Variants of an antibody Fv against a DUF6593 domain-containing protein

The target was a DUF6593 domain-containing protein from Physalacriaceae, and the binder was an antibody Fv. All structures and binding effects described here were computed rather than measured.

Target sequence: MSQNASLILTLQPDNPCNTTITDQDDSGKTLYQVYTLYEPSVTTFVKNGAGDIIASWEWREIRSDIITLLGASPTPVSSWLKKSIVPLKDTVTFEDHAGRKYKWKGNGPGLSFELYREDDKIQPIARFRKSRRTADSTYTLAQLIFDERGEEIRDLIVISFLVLEKSRRETENSTVNRADVRALPAFSF

Starting design: VH: QVQLVQSGAEVKKPGASVKVSCKASGYIFDNFNLNWMRQAPGQGLEWMGWIEPPVGIKTYADKFQGRVTFTLDTSISTAYMELSRLRSDDTAVYYCARFNYIKLPGSDDGGIWGQGTLVTVSS VL: DVVMTQSPLSLPVTLGQPASISCRSSQSLLSILGVSLLHWYLQKPGQSPQLLIYLASNRASGVPDRFSGSGSGTDFTLKISRVEAEDVGVYYCMQSSQLPKTFGQGTKLEIK

Predicted complex (target, then binder):
């Protein structure tokens, strides 16, 4: 059965630390603005479509980043987004505010994230597609793709994805020793 | 301390335009949207829209679309609201405000409003 | 648009007595992050609005502890445990869950 996407979000540019996230089917409607400020510390912020900052996380080099979600106190990312204790396992789990459990797969170099509810290991509720050049020289924008179950927790999916994808790309960049493609904020302050 | 200081009261004739300024201090201007509200005499509060620094992405409430323009001068941490083709029912106090409800280092918690700018439209 | 309905619209209160203001939204203000995007403002006579309560139940900095907020989803309450003369003004609830941001009609609190 083909995937039944009920919402497709476009990331432009393809940068989890500095991007505008829009509804693909309602172009021009910004659902999230993601940006990074470098003073007093390097911190990434997520504003929603209602103009409120709903999350921020402070970058840390060795220890887990510190994340603040709307309505919560600052906490280590590792306390919220829990990596598997199994070596080389690419999974990360979290809970929503109702205690329902979710699992990201694809936390590793070269992989792409897919999110599952713990009660359905077959159908992802969200997945990420990196930007890429197609065979006809057109350019496919980076996308987050949701089914209806993913829409129910959209904010959590977007925030957890951005945090995890930043970390995944940092690991990927260290492994391949290439120019930092994450360092292109819309405004360098 | 966080402040939003607005330009002074204005008296205008129908058909004219008015431009209200809102100068911010005490917070990182580029980190927050600057909202505009108005309040007609004896009436409640009405959201007009916002502008997002530093790029200047604008969102207008449908009621004001086509008549209101928001602009920025980020070099002086100032936002502007211009309302055109004024009518007598545009007589109101116009407010700018910055909202924040997340705990951030060195930030206050809440909605900070300017002192308001009375715009009177009369023939 | 999310409709915000306040009750009562006029609230005469004897000094030192409690006061309670209700706010109801036409749709849930509960965010996926588990907090309600509902805020309370006081506009004292001749002044701009000032924040009292944010995210339904958090007191803003400098707000006396006689003010408290409660509720979730669609039904919210602001309480003043002992009304003082300085509490006179118009109280507004405001939602920030959806655009346009919308306010309740206001509750005018007066001393009897």
């Amino acid at each position: 059965m083909s995937q039944n996407a009920s919402l497709i979000l476009t990331l432009q540019p393809d940068n989890p630390c500095n991007t505008t996230i829009t509804d693909q089917d309602d172009s021009g409607k910004t659902l999230y603005q993601v940006y990074t400020l470098y003073e007093p510390s390097v911190t990434t912020f997520v504003k929603n479509g209602a103009g409120d900052i709903i999350a921020s996380w402070e970058w840390r080099e060795i220890r887990s980043d510190i994340i603040t979600l709307l309505g919560a106190s600052p906490t280590p990312v590792s306390s919220w987004l829990k990596k598997s204790i199994v070596p080389l396992k690419d999974t990360v789990t979290f809970e929503d505010h109702a205690g329902r459990k979710y699992k990201w797969k694809g936390n590793g170099p070269g992989l792409s994230f897919e999110l599952y509810r713990e009660d359905d290991k077959i159908q992802p509720i969200a997945r990420f597609r990196k930007s890429r050049r197609t065979a006809d020289s057109t350019y496919t924008l980076a996308q987050l793709i949701f089914d209806e179950r993913g829409e129910e927790i959209r904010d959590l999916i977007v925030i957890s994805f951005l945090v995890l994808e930043k970390s995944r790309r940092e690991t990927e960049n260290s492994t391949v020793n290439r120019a930092d493609v994450r360092a292109l904020p819309a405004f360098s302050f | 301390q966080v402040q939003l200081v607005q330009s002074g009261a204005e008296v205008k004739k129908p058909g004219a335009s008015v431009k209200v300024s809102c100068k911010a201090s005490g917070y990182i201007f580029d980190n927050f949207n600057l909202n505009w509200m108005r309040q007609a005499p004896g009436q409640g509060l009405e959201w007009m829209g916002w502008i997002e620094p530093p790029v200047g992405i604008k969102t207008y409430a449908d009621k004001f679309q086509g008549r209101v323009t928001f602009t920025l001068d980020t070099s002086i941490s100032t936002a502007y609201m211009e309302l055109s083709r004024l009518r007598s029912d545009d007589t109101a106090v116009y407010y700018c405000a910055r909202f924040n409800y997340i705990k951030l280092p060195g930030s206050d918690d809440g909605g900070i409003w300017g002192q308001g700018t009375l715009v009177t439209v009369s023939s | 648009d999310v409709v915000m309905t306040q009750s009562p619209l006029s609230l005469p209160v004897t000094l030192g007595q409690p006061a309670s203001i209700s706010c109801r939204s036409s749709q849930s203000l509960l965010s996926i992050l588990g907090v309600s995007l509902l805020h309370w403002y006081l506009q004292k006579p001749g002044q701009s609005p000032q924040l009292l309560i944010y995210l339904a139940s958090n007191r803003a900095s400098g707000v006396p502890d006689r003010f408290s907020g409660s509720g979730s989803g669609t039904d919210f309450t602001l309480k003043i445990s002992r009304v003082e003369a300085e509490d006179v003004g118009v109280y507004y609830c405001m939602q920030s869950s959806q655009l346009p941001k919308t306010f309740g009609q206001g509750t005018k609190l007066e001393i009897k």

Binder residues are marked HC (heavy chain) or LC (light chain) and numbered sequentially along each chain. Residues without a chain label belong to the target.

In the starting design, HC I102 of CDR-H3 lay against a largely nonpolar target patch formed by I53, A55, T68, L69 and L70. LC V35 and LC L55 also touched L70, while CDR-L1 rested on the helix around D155. CDR-H1 and CDR-H2 reached Y35, F45, K47 and the loop after K47. Salt bridges joined HC E52 to K47 and LC K101 to D52.

1. Our calculations indicated that HC F32W+N33R strongly disfavored complex formation relative to the start. In CDR-H1, the phenylalanine had touched I53 and the asparagine had hydrogen-bonded to K47. Both replacements were larger, and arginine added positive charge near a lysine. Crowding or repulsion was plausible, but the variant could not be placed reliably on the target.

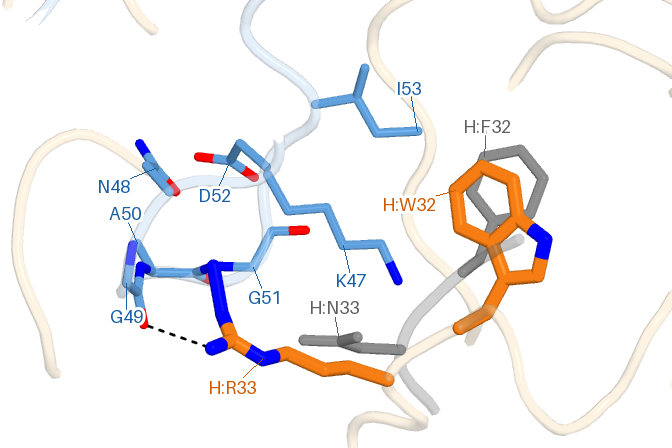
HC F32W+N33R near target K47 and I53, with old side chains gray, new ones orange and target residues blue. These views use one predicted model apiece and draw its polar contacts as dashes; the text goes by what most predictions agree on, which may be fewer bonds.

2. In the HC I102T variant, predicted recognition of the target was far poorer. No dependable binding geometry emerged. Threonine is shorter than isoleucine and carries a hydroxyl, so it probably covered the nonpolar patch between I53 and L70 poorly.

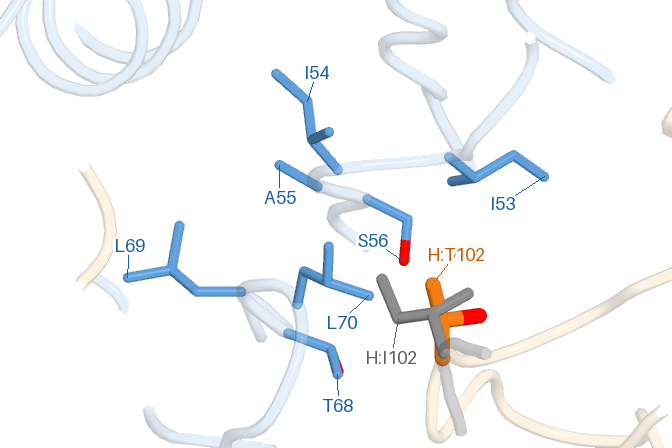
HC I102T beside target I53, A55, T68, L69 and L70.

3. Predicted affinity following HC N33S+V55R turned out higher, and this variant became the running best. HC S33 hydrogen-bonded to the G51 backbone, replacing the bond to K47. In CDR-H2, HC R55 exchanged valine's contact with F187 for hydrogen bonds to N18 and the backbones of T19 and V34. HC W50 also gained bonds to the G49 and A50 backbones. A small serine may have suited this glycine-rich loop, although neither change was tested alone.

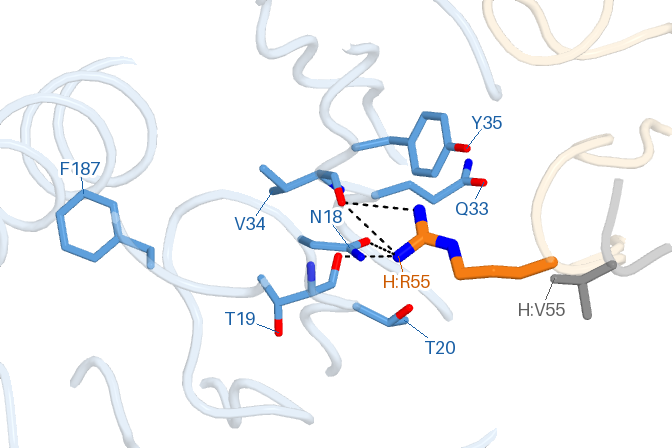
HC V55R with target N18, T19, V34 and F187.

4. Against the running best, HC P54L was computed to be about equivalent and was not kept. Proline and leucine both lay against Y35, suggesting that the larger side chain added little at this CDR-H2 position.

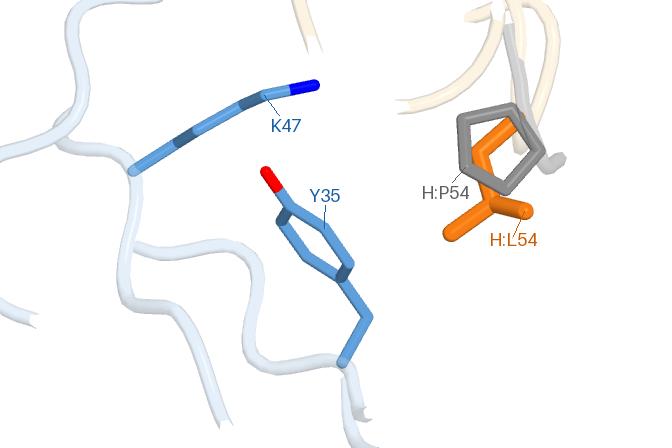
HC P54L beside target Y35 and K47.

5. Predicted binding by the HC F99Y+N100V variant trailed far behind that of the running best. The original CDR-H3 residues had only grazed D52 and I53, and the variant gave no trustworthy model, so contacts did not explain the loss. These positions may have shaped the loop that presented HC I102.

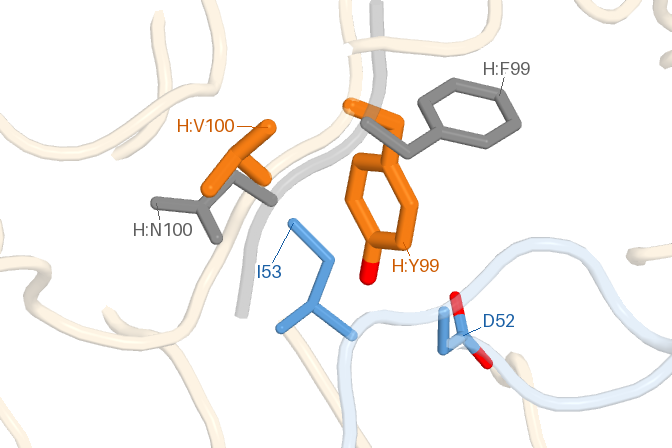
HC F99Y+N100V near target D52 and I53.

6. With HC R55S+L104V in place, the binder was predicted to roughly match the running best, which was retained. Serine lost the arginine's hydrogen bonds and scarcely reached Q33, while valine preserved the CDR-H3 contact with F45. The arginine's bonds therefore seemed dispensable.

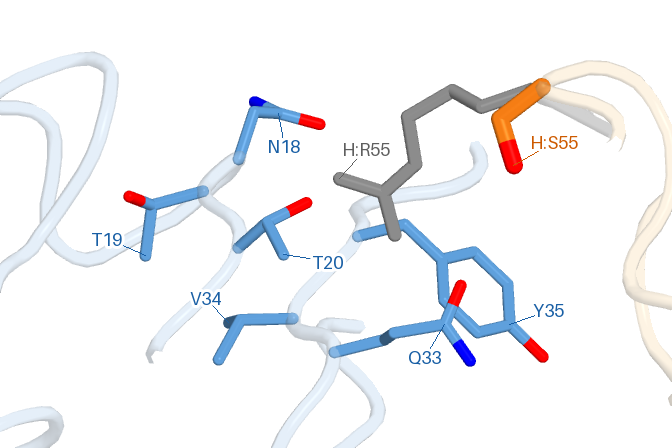
HC R55S with target N18, T19, Q33 and V34.

7. Our calculations indicated that LC I32S favored complex formation, and it was carried forward. In CDR-L1, isoleucine had rested on E152, I153 and D155, with its backbone bonded to H97. Serine kept the I153 contact and hydrogen-bonded to both the side chain and backbone of D155. A small hydroxyl-bearing residue apparently suited this acidic stretch of helix better than a hydrocarbon did.

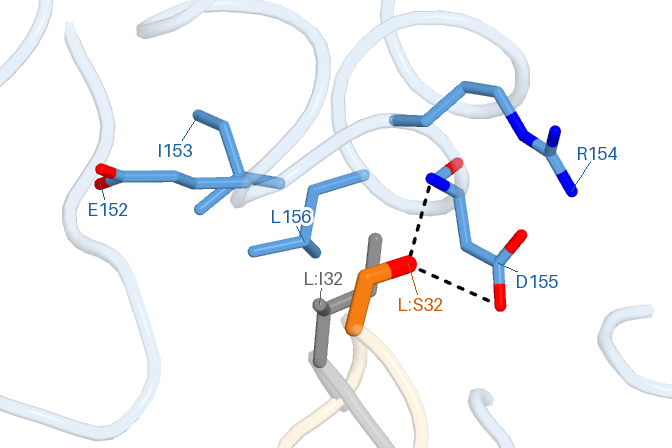
LC I32S beside target E152, I153 and D155.

8. In the HC N31I+W50Q variant, predicted recognition was better, and both changes joined the running best. HC I31 kept the F45 contact and added a backbone hydrogen bond to Y35. HC Q50 gave up tryptophan's packing against Q33, A50 and G51 but still bonded to the A50 backbone. Target K47 traded its salt bridge with HC E52 for a bond to the HC P53 backbone. Isoleucine may have been a better partner for the F45 ring, but the two contributions could not be separated.

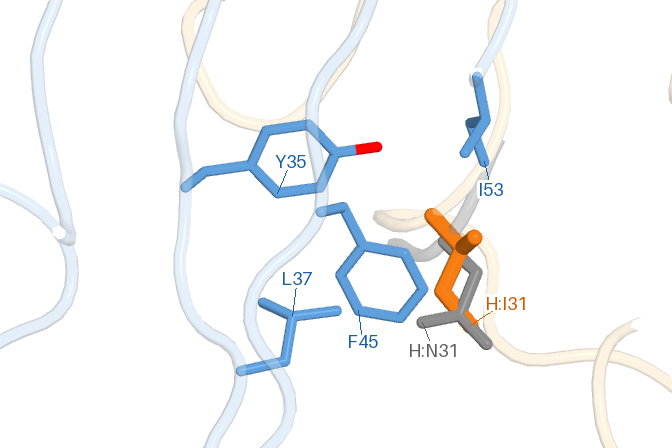
HC N31I among target Y35, L37, F45 and I53.

9. Computed affinity following HC F32T turned out essentially unchanged, and phenylalanine was kept. Threonine barely reached I53, but HC I31 now touched that residue and the HC E52 salt bridge returned, perhaps compensating for the missing ring.

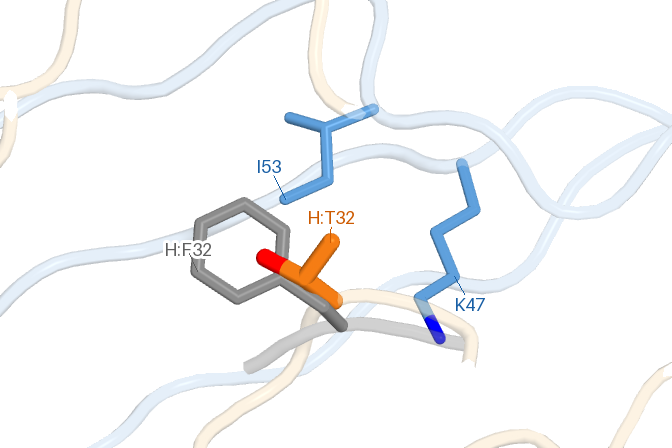
HC F32T near target K47 and I53.

10. Compared with the running best, HC I57L + LC G34K was predicted to be equivalent and was set aside. The CDR-H2 leucine kept the Q33 contact and reached T30, while the CDR-L1 lysine lay against H97, which glycine had only brushed. Extra contact brought no evident benefit.

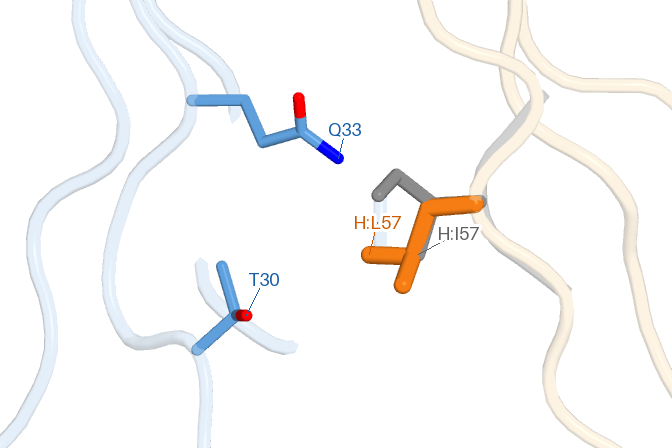
HC I57L beside target T30 and Q33.

11. Modelled binding by the HC I31T + LC L55D variant fell far short of the running best. Threonine preserved the contacts with Y35 and F45. In CDR-L2, however, aspartate largely lost leucine's contact with L70, and LC S32 lost a hydrogen bond to D155. A charge beside nonpolar L70 was the likelier cause, though this pair could not establish it.

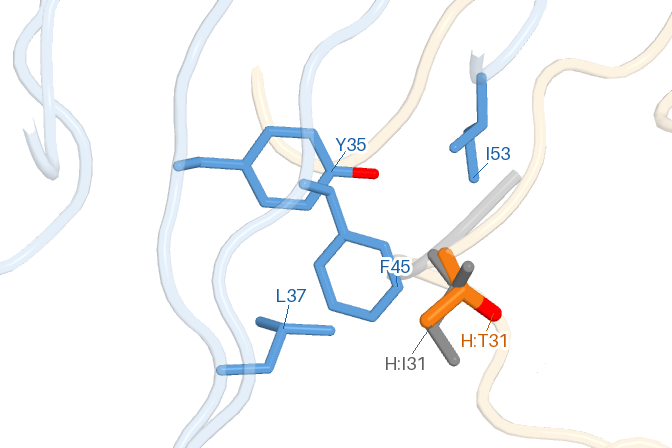
HC I31T among target Y35, L37, F45 and I53.

12. With LC L55E in place, the binder was predicted to underperform the running best by a wide margin. Glutamate still reached L70, but HC I102 no longer did. This single change supported the inference that a carboxylate was poorly tolerated in the hydrophobic cluster around L70, even on a side chain long enough to make contact.

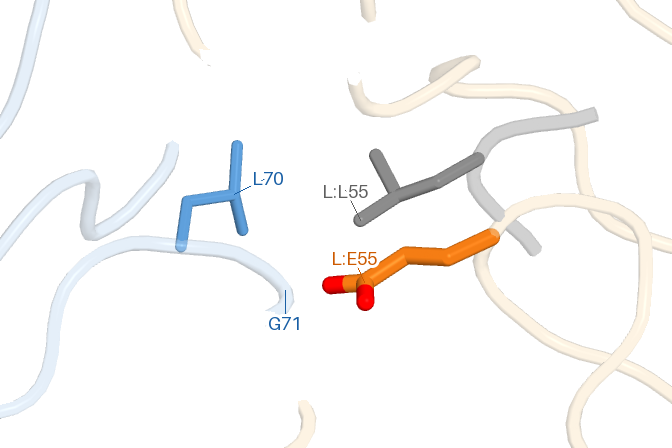
LC L55E beside target L70 and G71.

13. Our calculations indicated that HC R55K was about neutral toward complex formation, so arginine stayed. Lysine hydrogen-bonded to T20 instead of the V34 backbone, suggesting that these target strands offered interchangeable partners to a flexible polar side chain.

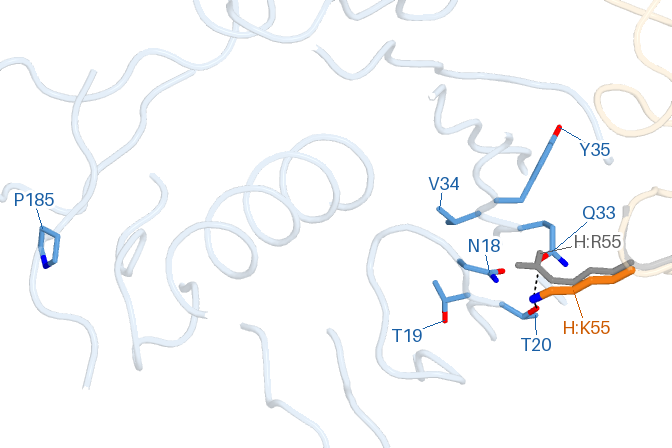
HC R55K with target T20 and V34.

14. In the HC E52F+L104P variant, predicted recognition was poorer. Phenylalanine lay against Q33, K47 and G51, which the CDR-H2 glutamate had only skimmed. Proline lost the F45 contact, and the HC I31 bond to Y35 disappeared. Proline may have distorted CDR-H3, but the bulky ring could also have contributed.

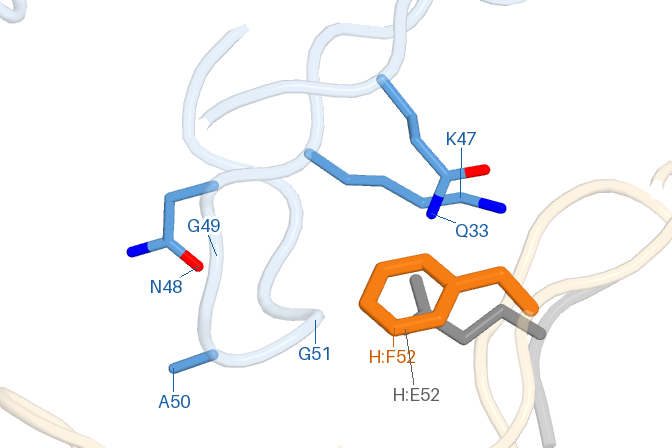
HC E52F near target Q33, K47 and G51.

15. Predicted affinity following HC P53R+R55T turned out much the same, and neither change was adopted. HC R53 bonded to K47 through its backbone, as proline had, which may explain its tolerance. HC T55 touched Y35 instead of bonding to V34, again suggesting a permissive position.

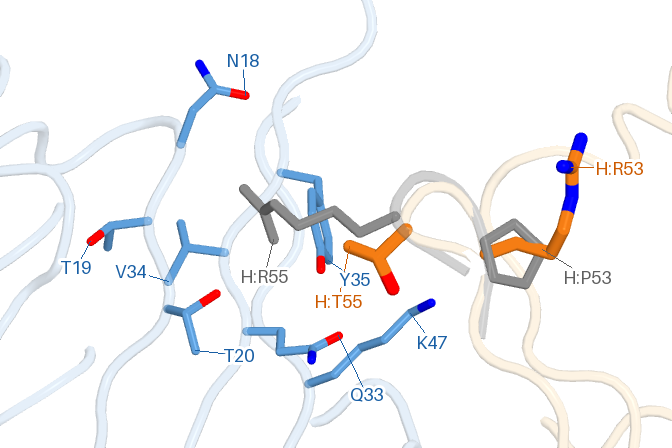
HC P53R+R55T with target V34, Y35 and K47.

16. Set against the running best, HC D30S+I102L was computed to be comparable and was not retained. The CDR-H1 serine mostly lost contact with L37. Leucine covered nearly the same patch as isoleucine, touching I54 in place of I53. Considered alongside HC I102T, this suggested that nonpolar bulk mattered more than branching.

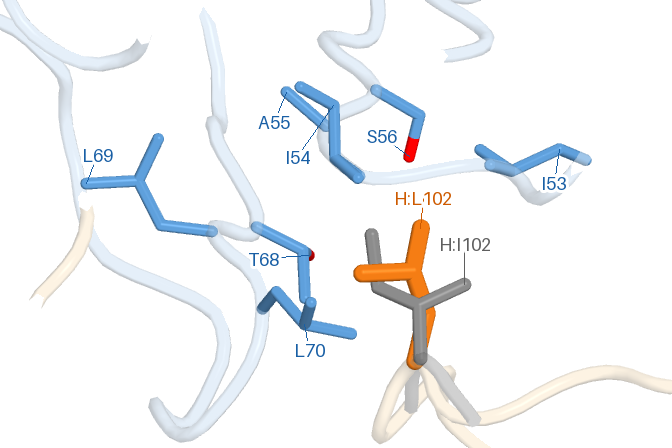
HC I102L beside target I53, I54, A55, T68, L69 and L70.

17. Predicted binding by the LC S32I+V35K variant trailed that of the running best. Restoring isoleucine removed the hydrogen bonds to D155, and lysine touched G71 where valine had touched L70. The reversal probably cost something, given variant 7, and the loss of a nonpolar CDR-L1 partner for L70 may have added to it.

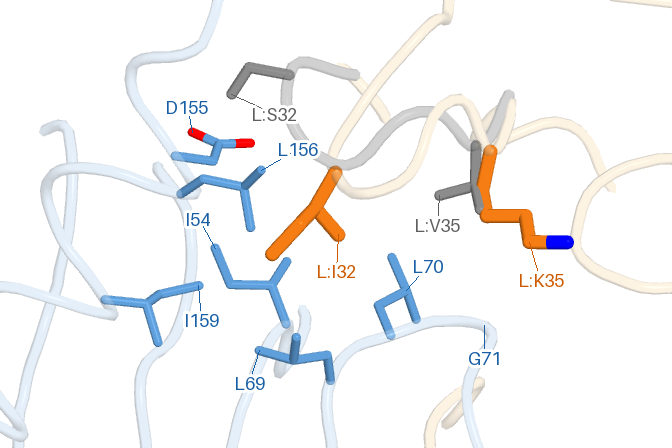
LC S32I+V35K near target L70, G71 and D155, with the old binder laid onto the new pose.

The best design overall was variant 8, which carried HC N31I+N33S+W50Q+V55R and LC I32S. It was predicted to bind far better than the start, and its interface was modelled with confidence.

Final design: VH: QVQLVQSGAEVKKPGASVKVSCKASGYIFDIFSLNWMRQAPGQGLEWMGQIEPPRGIKTYADKFQGRVTFTLDTSISTAYMELSRLRSDDTAVYYCARFNYIKLPGSDDGGIWGQGTLVTVSS VL: DVVMTQSPLSLPVTLGQPASISCRSSQSLLSSLGVSLLHWYLQKPGQSPQLLIYLASNRASGVPDRFSGSGSGTDFTLKISRVEAEDVGVYYCMQSSQLPKTFGQGTKLEIK

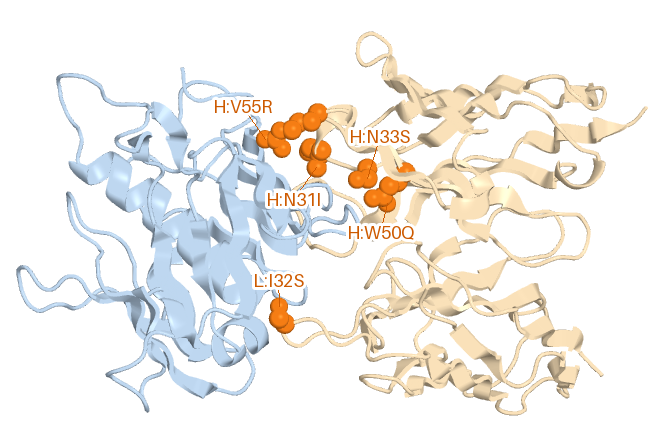
The whole final complex, with the target pale blue, the binder pale orange and side chains that differ from the start as orange spheres.

For this target, the predictions favored a hydrophobic center: isoleucine or leucine at HC 102 over the patch from I53 to L70, supported by LC L55 and probably LC V35. Aliphatic residues at HC 31 and HC 104 appeared to suit F45. Around this center, the predictions favored hydrogen-bonding side chains, most clearly LC S32 against D155. HC S33 and HC Q50 met the backbone at G51 and A50, although each was introduced with a second change. HC 53, 54, 55 and 57 tolerated alternatives.

The predictions argued most directly against threonine at HC 102 and an acidic residue at LC 55. Paired changes also suggested caution about enlarging HC 32 and HC 33, altering HC F99 and HC N100, or combining an aromatic ring at HC 52 with proline at HC 104.